Researcher: How does a small protein grip a surface where aromatic side chains lie among both positive and negative charges? That is the problem posed by this site on the polymerase nucleotidyl transferase domain-containing protein from Thermococcus barophilus.

The target sequence is: MLEEVKRIILEESSKLGITVENVILFGSRARGNYRKDSDWDILIIVKEPLSRTEYRELWRRIYEKVELPADILIVSKKDFEKLKGLKGYVYYYASKEGVKI

The starting design, a 66-residue minibinder, is: NRPPTRRERRMLSAMDDFFLSYAPGIPGGGRYYWRFRRAVKANDFRRALRTTRAFRRFVARYLASQ

A model of the two together, with the target as the first chain:
Amino acid sequence: MLEEVKRIILEESSKLGITVENVILFGSRARGNYRKDSDWDILIIVKEPLSRTEYRELWRRIYEKVELPADILIVSKKDFEKLKGLKGYVYYYASKEGVKI
Amino acid sequence: NRPPTRRERRMLSAMDDFFLSYAPGIPGGGRYYWRFRRAVKANDFRRALRTTRAFRRFVARYLASQ
């Protein structure tokens, strides 16, 4: 299930020349306190900042193929490192509870 | 389900543009887009429209909370 999501992410990123550093599961699924219908919160950490066009196209391609209800966020490594210390932001929770997949 | 009409395809394209303008920037927006894409793949225009309407309400609530 998550293996297939990771495969899709890596494949579609590669087609667009985008280098993925990490794929992180966070939120209720990572904490283990989820309902059966809970979203799969997924953070994709990419090496270089993406243009708006690159972000939209990668995001769209992943959703075209993903078979589970995912909530996908894409962030550059630089921005992740900068933002992960800010309580109340998704990046903080991804850094604290996230599971590398 | 039957394929969408020309009018429906134009509406679906406009809905897709709206999703792509707002959903990536809003936590929780991706679930709505996933549902929308499922409806489009199934040629289920009524479900696609319902999902888009629900997403518009979601966006409105998000923006009001900022």

Modeller: All structures and binding effects here are computational predictions, not measurements. Each candidate carries replacements in the binder and is compared with the parent, the best design so far.

Researcher: State how serine 21 to glutamate, together with tryptophan 34 to arginine, alters the interaction.

Modeller: The predicted interaction is greatly diminished, with no reliable bound arrangement. In the parent, Ser21 in the first helix only grazes target Arg52. Trp34, in the second helix, rests against target Tyr63, Glu67, Leu68 and Pro69 and hydrogen-bonds to the target backbone. Losing that broad ring is the likelier cause, though the replacements are not separated.

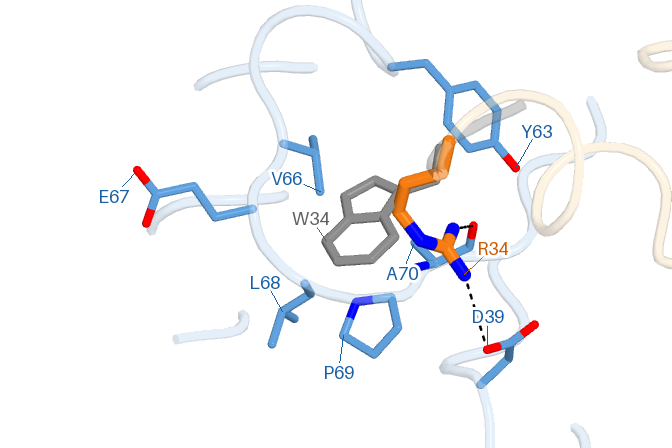
Tryptophan 34 to arginine near target Tyr63, Leu68 and Pro69, with the old side chain gray, the new one orange and target residues blue. Dashes in these pictures mark polar contacts in a single prediction; the description keeps to bonds found in a majority of the models.

Researcher: True or false: serine 21 to aspartate strengthens binding.

Modeller: False; predicted binding is essentially unchanged. Aspartate turns a glancing contact into salt bridges with target Arg52 and Arg56, which perhaps only repay the cost of displacing water from the charges. Tolerance of an acid here also points toward position 34 in the previous candidate.

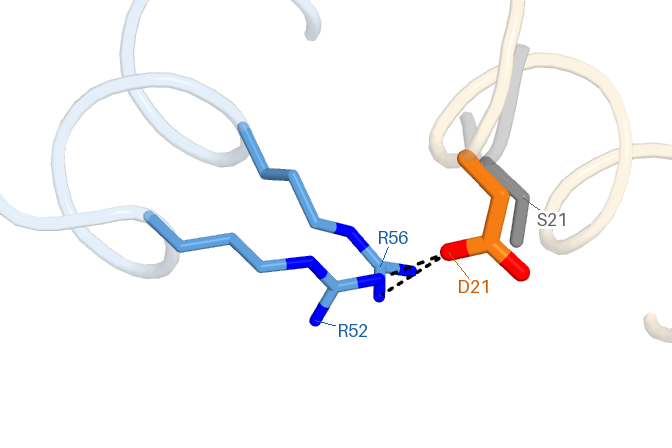
Serine 21 to aspartate beside target Arg52 and Arg56.

Researcher: Tell me if arginine 31 to glutamate, with lysine 41 to histidine, compromises binding.

Modeller: Yes, modelled binding is compromised. In the second helix, Arg31 forms a salt bridge with target Asp39 and a hydrogen bond to the backbone of target Asp37. Glutamate instead puts negative charge beside Asp39. His41 also loses the lysine's hydrogen bond to the backbone of target Glu64, so either replacement could contribute.

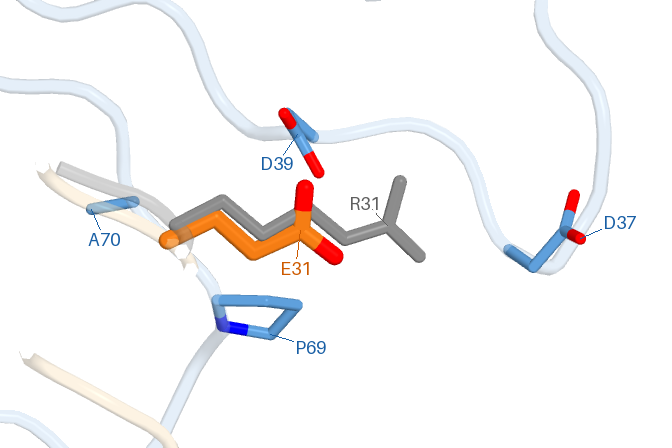
Arginine 31 to glutamate near target Asp37 and Asp39.

Researcher: Could alanine 23 to tryptophan weaken the interaction?

Modeller: Unlikely; it is expected to stay similar. Ala23, in the loop between the helices, touches target Trp59, whereas the tryptophan leans on target Tyr55. Binder Leu20 shifts from target Arg60 to Arg56, and binder Asp17 pairs with that same Arg56. The extra bulk seems to rearrange contacts without net benefit.

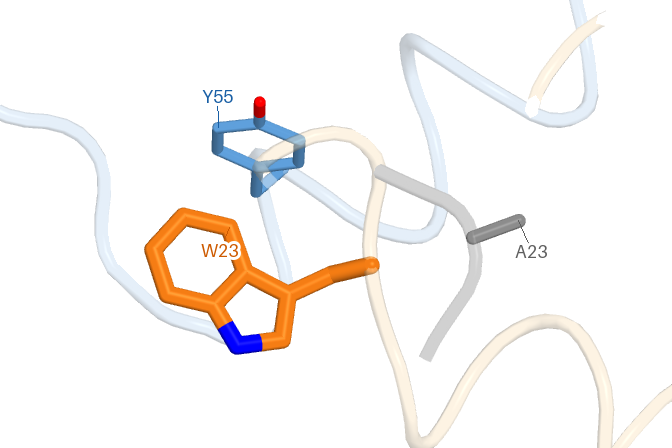
Alanine 23 to tryptophan beside target Tyr55, with the old binder laid onto the new pose.

Researcher: Should arginine 37 to glutamate be considered a gain-of-binding variant?

Modeller: No, it is predicted to lose binding. Arg37 reaches from the second helix to form a salt bridge with target Glu64, and glutamate finds no lasting partner. This acidic spot appears to favor a positive charge opposite it.

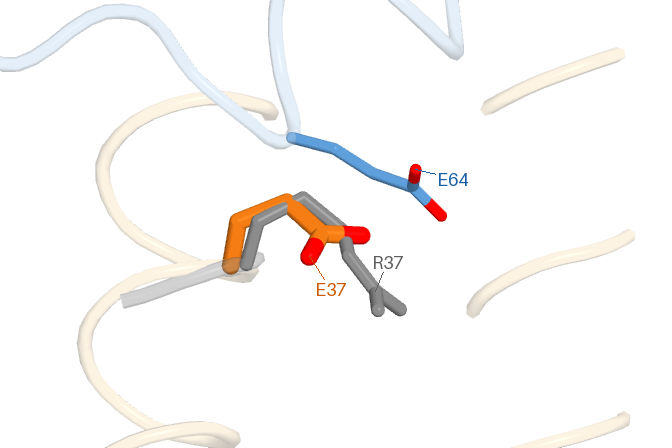
Arginine 37 to glutamate opposite target Glu64.

Researcher: State how glycine 30 to valine, with tryptophan 34 to valine, alters the interaction.

Modeller: It is sharply diminished in the prediction, which settles on no credible complex. The backbone of Gly30, in the second helix, hydrogen-bonds to Asp71 on a target strand. Valine may crowd that close approach, while at position 34 it offers much less surface than tryptophan. Their effects cannot be separated here.

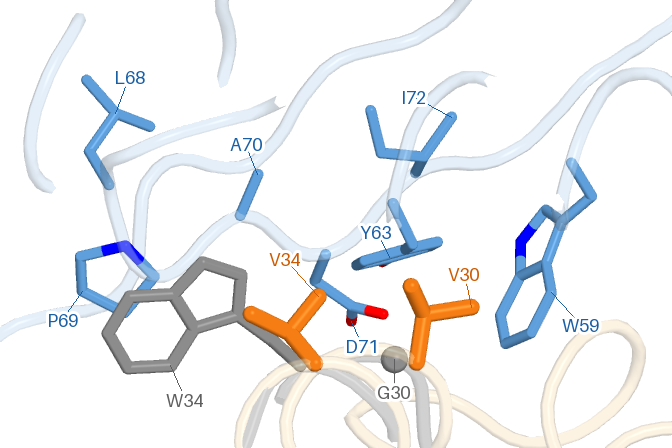
Glycine 30 to valine and tryptophan 34 to valine near target Tyr63, Pro69 and Asp71, with the variant laid onto the earlier design's pose.

Researcher: True or false: lysine 41 to glutamate strengthens binding.

Modeller: False; computed binding gets weaker. Lysine donates a hydrogen bond to the backbone of target Glu64, which glutamate cannot do. Binder Gly30 also loses its bond to target Asp71, although binder Arg38 gains one to the backbone of target Tyr63. Like the histidine, glutamate holds no stable contact, suggesting a need for lysine's reach and charge.

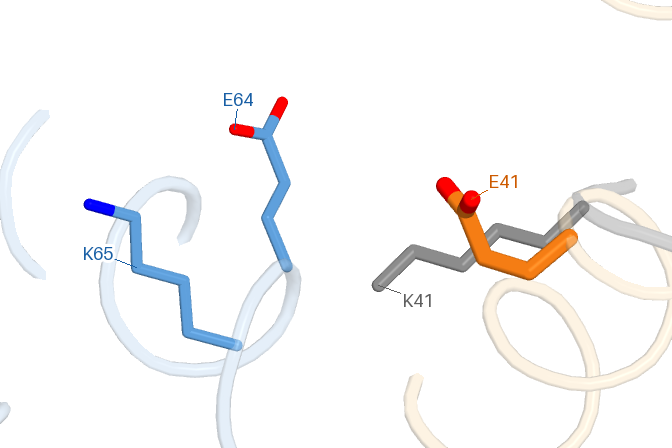
Lysine 41 to glutamate near target Glu64 and Lys65.

Researcher: Tell me if tyrosine 33 to isoleucine compromises binding.

Modeller: Yes, predicted binding is severely compromised, and no dependable pose emerges. Tyr33, in the second helix, lies against target Trp59 and Tyr63. Isoleucine is hydrophobic too, but shorter and branched, so the shape and reach of the ring probably matter.

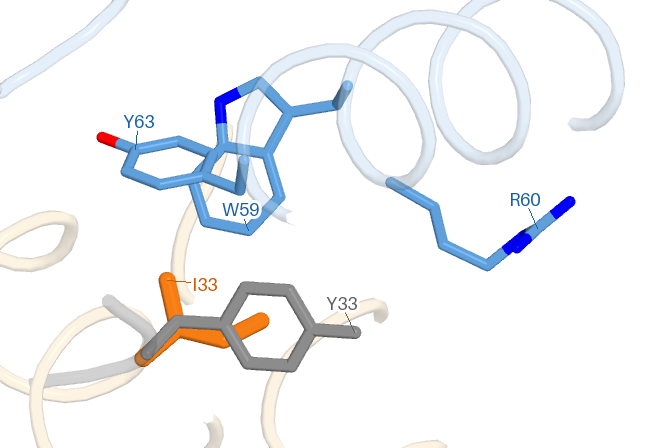
Tyrosine 33 to isoleucine beside target Trp59, Arg60 and Tyr63.

Researcher: Could alanine 23 to arginine weaken the interaction?

Modeller: Unlikely; the modelled strength stays about the same. Arginine gives up the alanine's contact with target Trp59 and finds no firm substitute, while binder Pro27 comes to rest on target Leu73. Position 23 seems to accommodate large side chains without profiting from them.

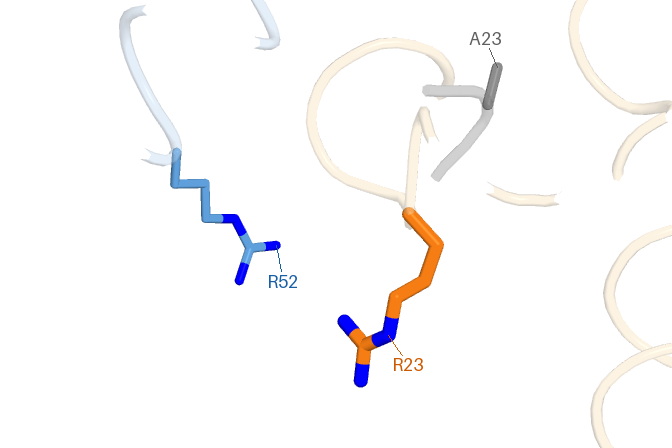
Alanine 23 to arginine with target Arg52, the old binder laid onto the new pose.

Researcher: Should aspartate 16 to glutamate be considered a gain-of-binding variant?

Modeller: Yes, it gains predicted binding and becomes the parent. Asp16, in the first helix, has no consistent contact, and the longer glutamate just brushes target Arg60. In the binder's loop, the Gly25 backbone now hydrogen-bonds to target Tyr55, and Pro27 meets target Leu73. The loop may be better seated, but the faint contact at position 16 hardly explains the gain.

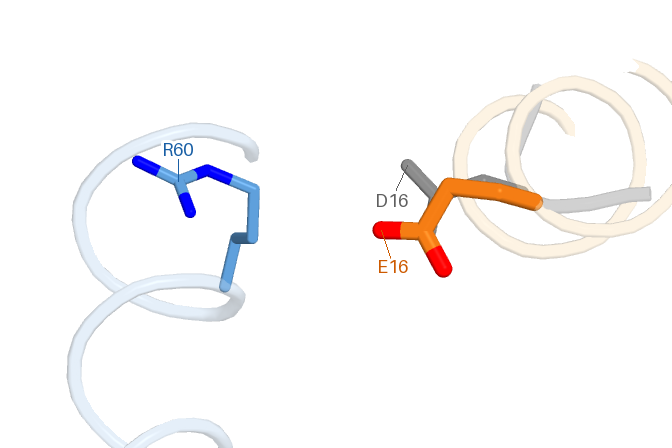
Aspartate 16 to glutamate near target Arg60.

Researcher: State how glycine 30 to glutamine alters the interaction.

Modeller: The computed interaction is greatly diminished, leaving no trustworthy docked structure. This replacement tests Gly30 alone. Its backbone bond to target Asp71 requires a close approach, and there is probably no room for a glutamine side chain.

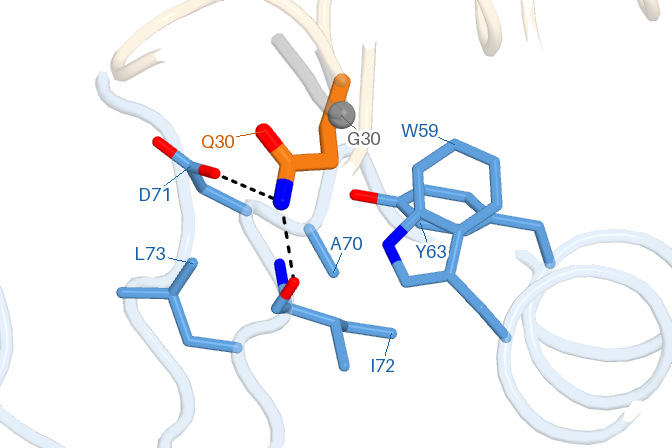
Glycine 30 to glutamine amid target Trp59, Tyr63 and Asp71.

Researcher: True or false: leucine 20 to aspartate strengthens binding.

Modeller: False; binding is expected to weaken. Leu20, in the first helix, nestles against target Trp59 and Arg60. Aspartate forms a salt bridge with that arginine and a backbone hydrogen bond to target Arg56, but loses the Trp59 contact. Binder Lys41 also lets go of target Glu64. The new polar contacts apparently cannot replace nonpolar packing here.

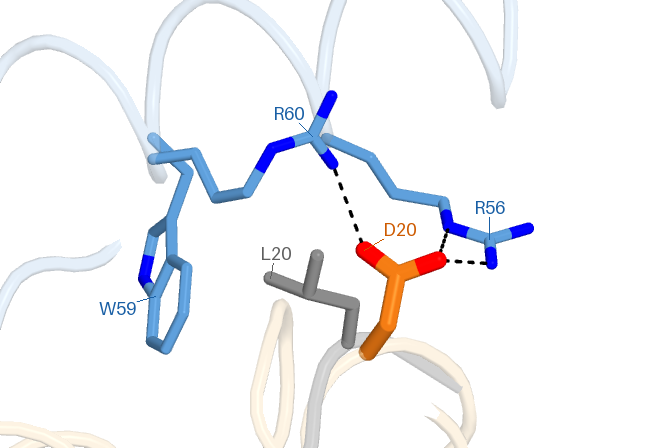
Leucine 20 to aspartate beside target Arg56, Trp59 and Arg60.

Researcher: Tell me if alanine 23 to proline, with glycine 28 to serine, compromises binding.

Modeller: Yes, the prediction is far worse. Pro23 leaves target Trp59 and only skims target Arg56. Ser28 keeps the glycine's backbone bond to target Asp71, but binder Pro27 slips off target Leu73. Both replacements restrict the shapes the loop can adopt, so either might distort it.

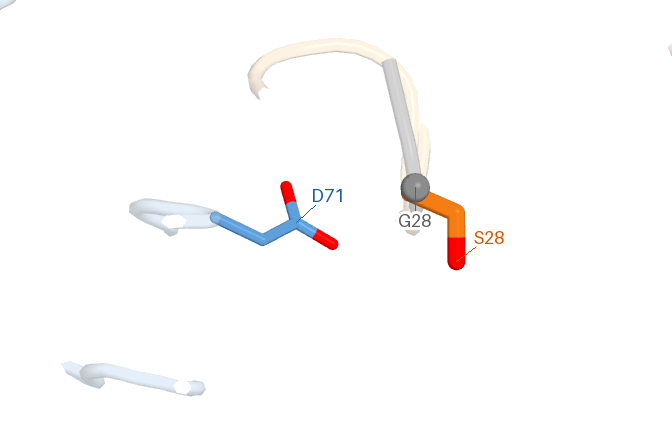
Glycine 28 to serine beside target Asp71.

Researcher: Could glycine 30 to alanine, with arginine 37 to phenylalanine, weaken the interaction?

Modeller: Yes, it likely weakens it greatly, since no convincing complex is predicted. Phenylalanine cannot make the arginine's salt bridge with target Glu64, and even a methyl group at position 30 may obstruct the approach to target Asp71. This pair does not show whether alanine alone is tolerated.

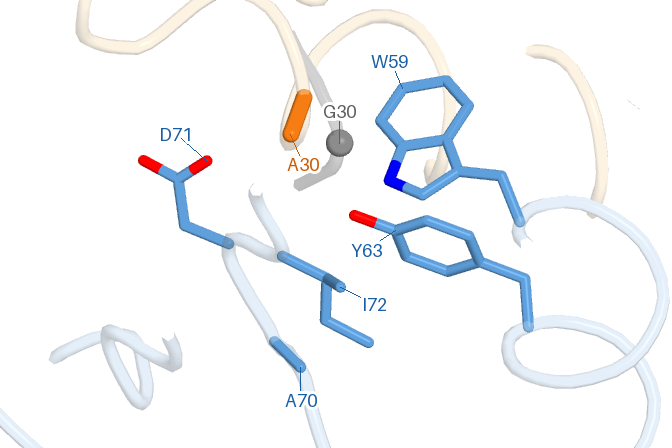
Glycine 30 to alanine near target Trp59, Tyr63 and Asp71.

Researcher: Should proline 24 to leucine be considered a gain-of-binding variant?

Modeller: Yes, it gains modelled binding, and this candidate, which retains Glu16, becomes the parent. Pro24, in the loop, contacts target Tyr55 and Trp59. Leucine keeps both and extends to target Arg52 and Arg56, while the binder's Gly30 backbone gains a hydrogen bond to target Tyr63. Arginines have nonpolar stems, so leucine plausibly fills more of the surface they form with the rings.

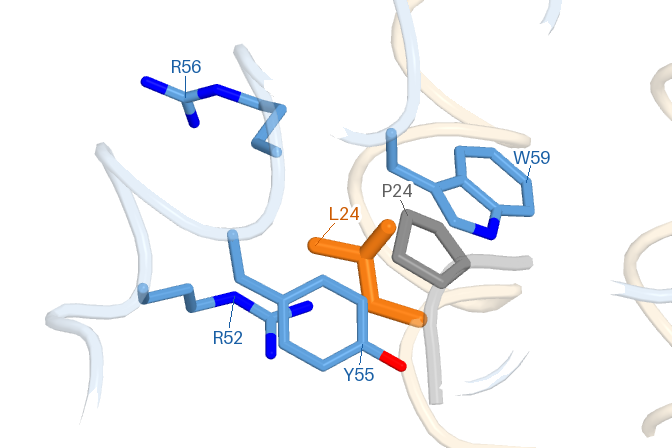
Proline 24 to leucine among target Arg52, Tyr55, Arg56 and Trp59.

Researcher: State how glycine 28 to serine, with arginine 31 to leucine, alters the interaction.

Modeller: The predicted interaction is much diminished. Ser28 loses the backbone bond to target Asp71. Leu31 trades the salt bridge with target Asp39 for packing against Asp39, Pro69, Ala70 and Asp71. Binder Ser21, Gly25 and Pro27 lose their contacts too, suggesting a displaced loop. Both candidates with Ser28 fare badly, but neither isolates it.

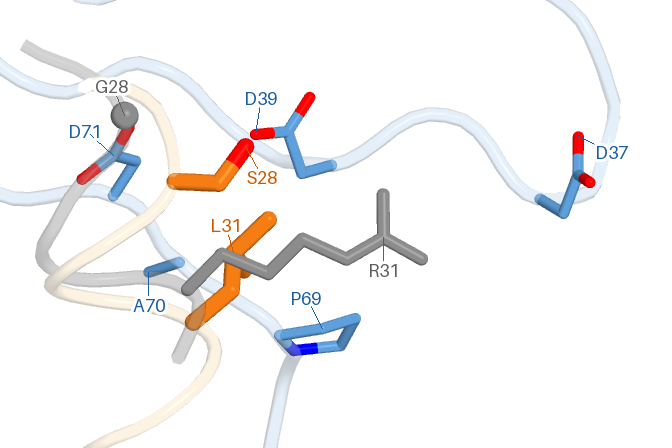
Arginine 31 to leucine and glycine 28 to serine near target Asp39, Pro69 and Asp71.

Researcher: True or false: arginine 31 to serine, with tryptophan 34 to phenylalanine, strengthens binding.

Modeller: True, predicted binding improves, and both replacements are kept. Ser31 hydrogen-bonds to target Asp39 in place of the salt bridge. Phe34 gives up the tryptophan's bond to the backbone of target Leu68, but keeps its packing on target Tyr63, Leu68 and Pro69 and adds Val66 and Glu67. Binder Gly30 loses its bond to target Tyr63. The smaller ring may fit more snugly, though neither replacement can take sole credit.

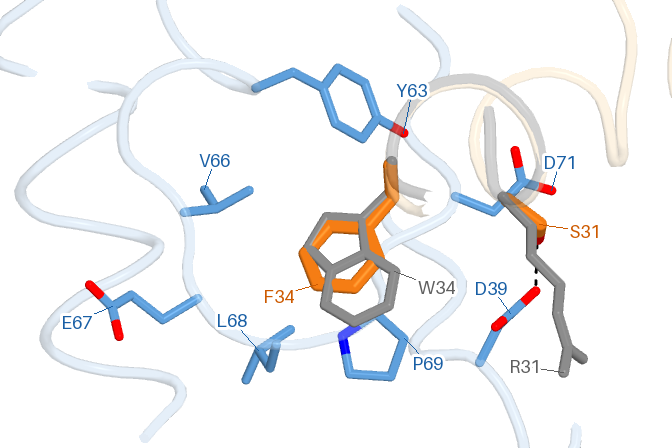
Tryptophan 34 to phenylalanine and arginine 31 to serine near target Asp39, Tyr63, Leu68 and Pro69.

Researcher: Which design is best overall?

Modeller: That last candidate, carrying Glu16, Leu24, Ser31 and Phe34. Its predicted binding is far better than the starting design's, and its interface is modelled with confidence.

Its sequence is: NRPPTRRERRMLSAMEDFFLSYALGIPGGGSYYFRFRRAVKANDFRRALRTTRAFRRFVARYLASQ

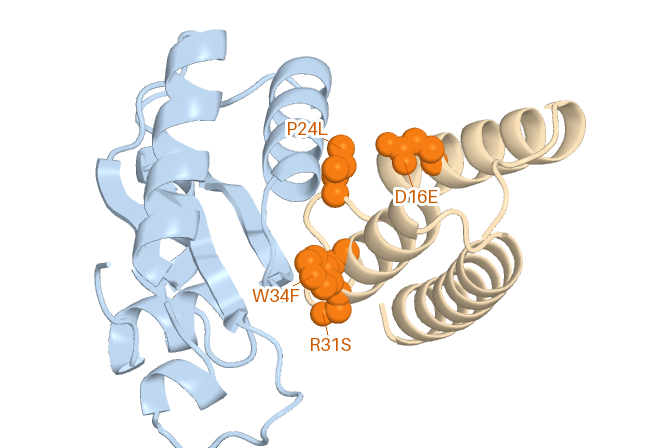
The final complex, with the target pale blue, the binder pale orange and side chains that differ from the start as orange spheres.

Researcher: What does this target want from a binder?

Modeller: The predictions favor nonpolar packing around the target's aromatic residues: binder Leu20 and Leu24 by Trp59, Tyr33 against Trp59 and Tyr63, and an aromatic ring at position 34 over Tyr63 and the loop from Val66 to Pro69. They favor glycine at binder position 30, and less certainly at 28, where the backbone meets target Asp71. Binder Arg37 and Lys41 suit target Glu64, while position 31 appears to suit a hydrogen-bond donor for target Asp39, with no positive charge required. Glutamate is preferred to aspartate at binder position 16, for unclear reasons.

In the binder, the predictions argue against acids at 20, 37 and 41, and probably 31, against giving up the rings at 33 or 34, and against adding bulk at 30 or restricting the loop at 23 or 28. Extra salt bridges from position 21 and large side chains at 23 bring no predicted gain.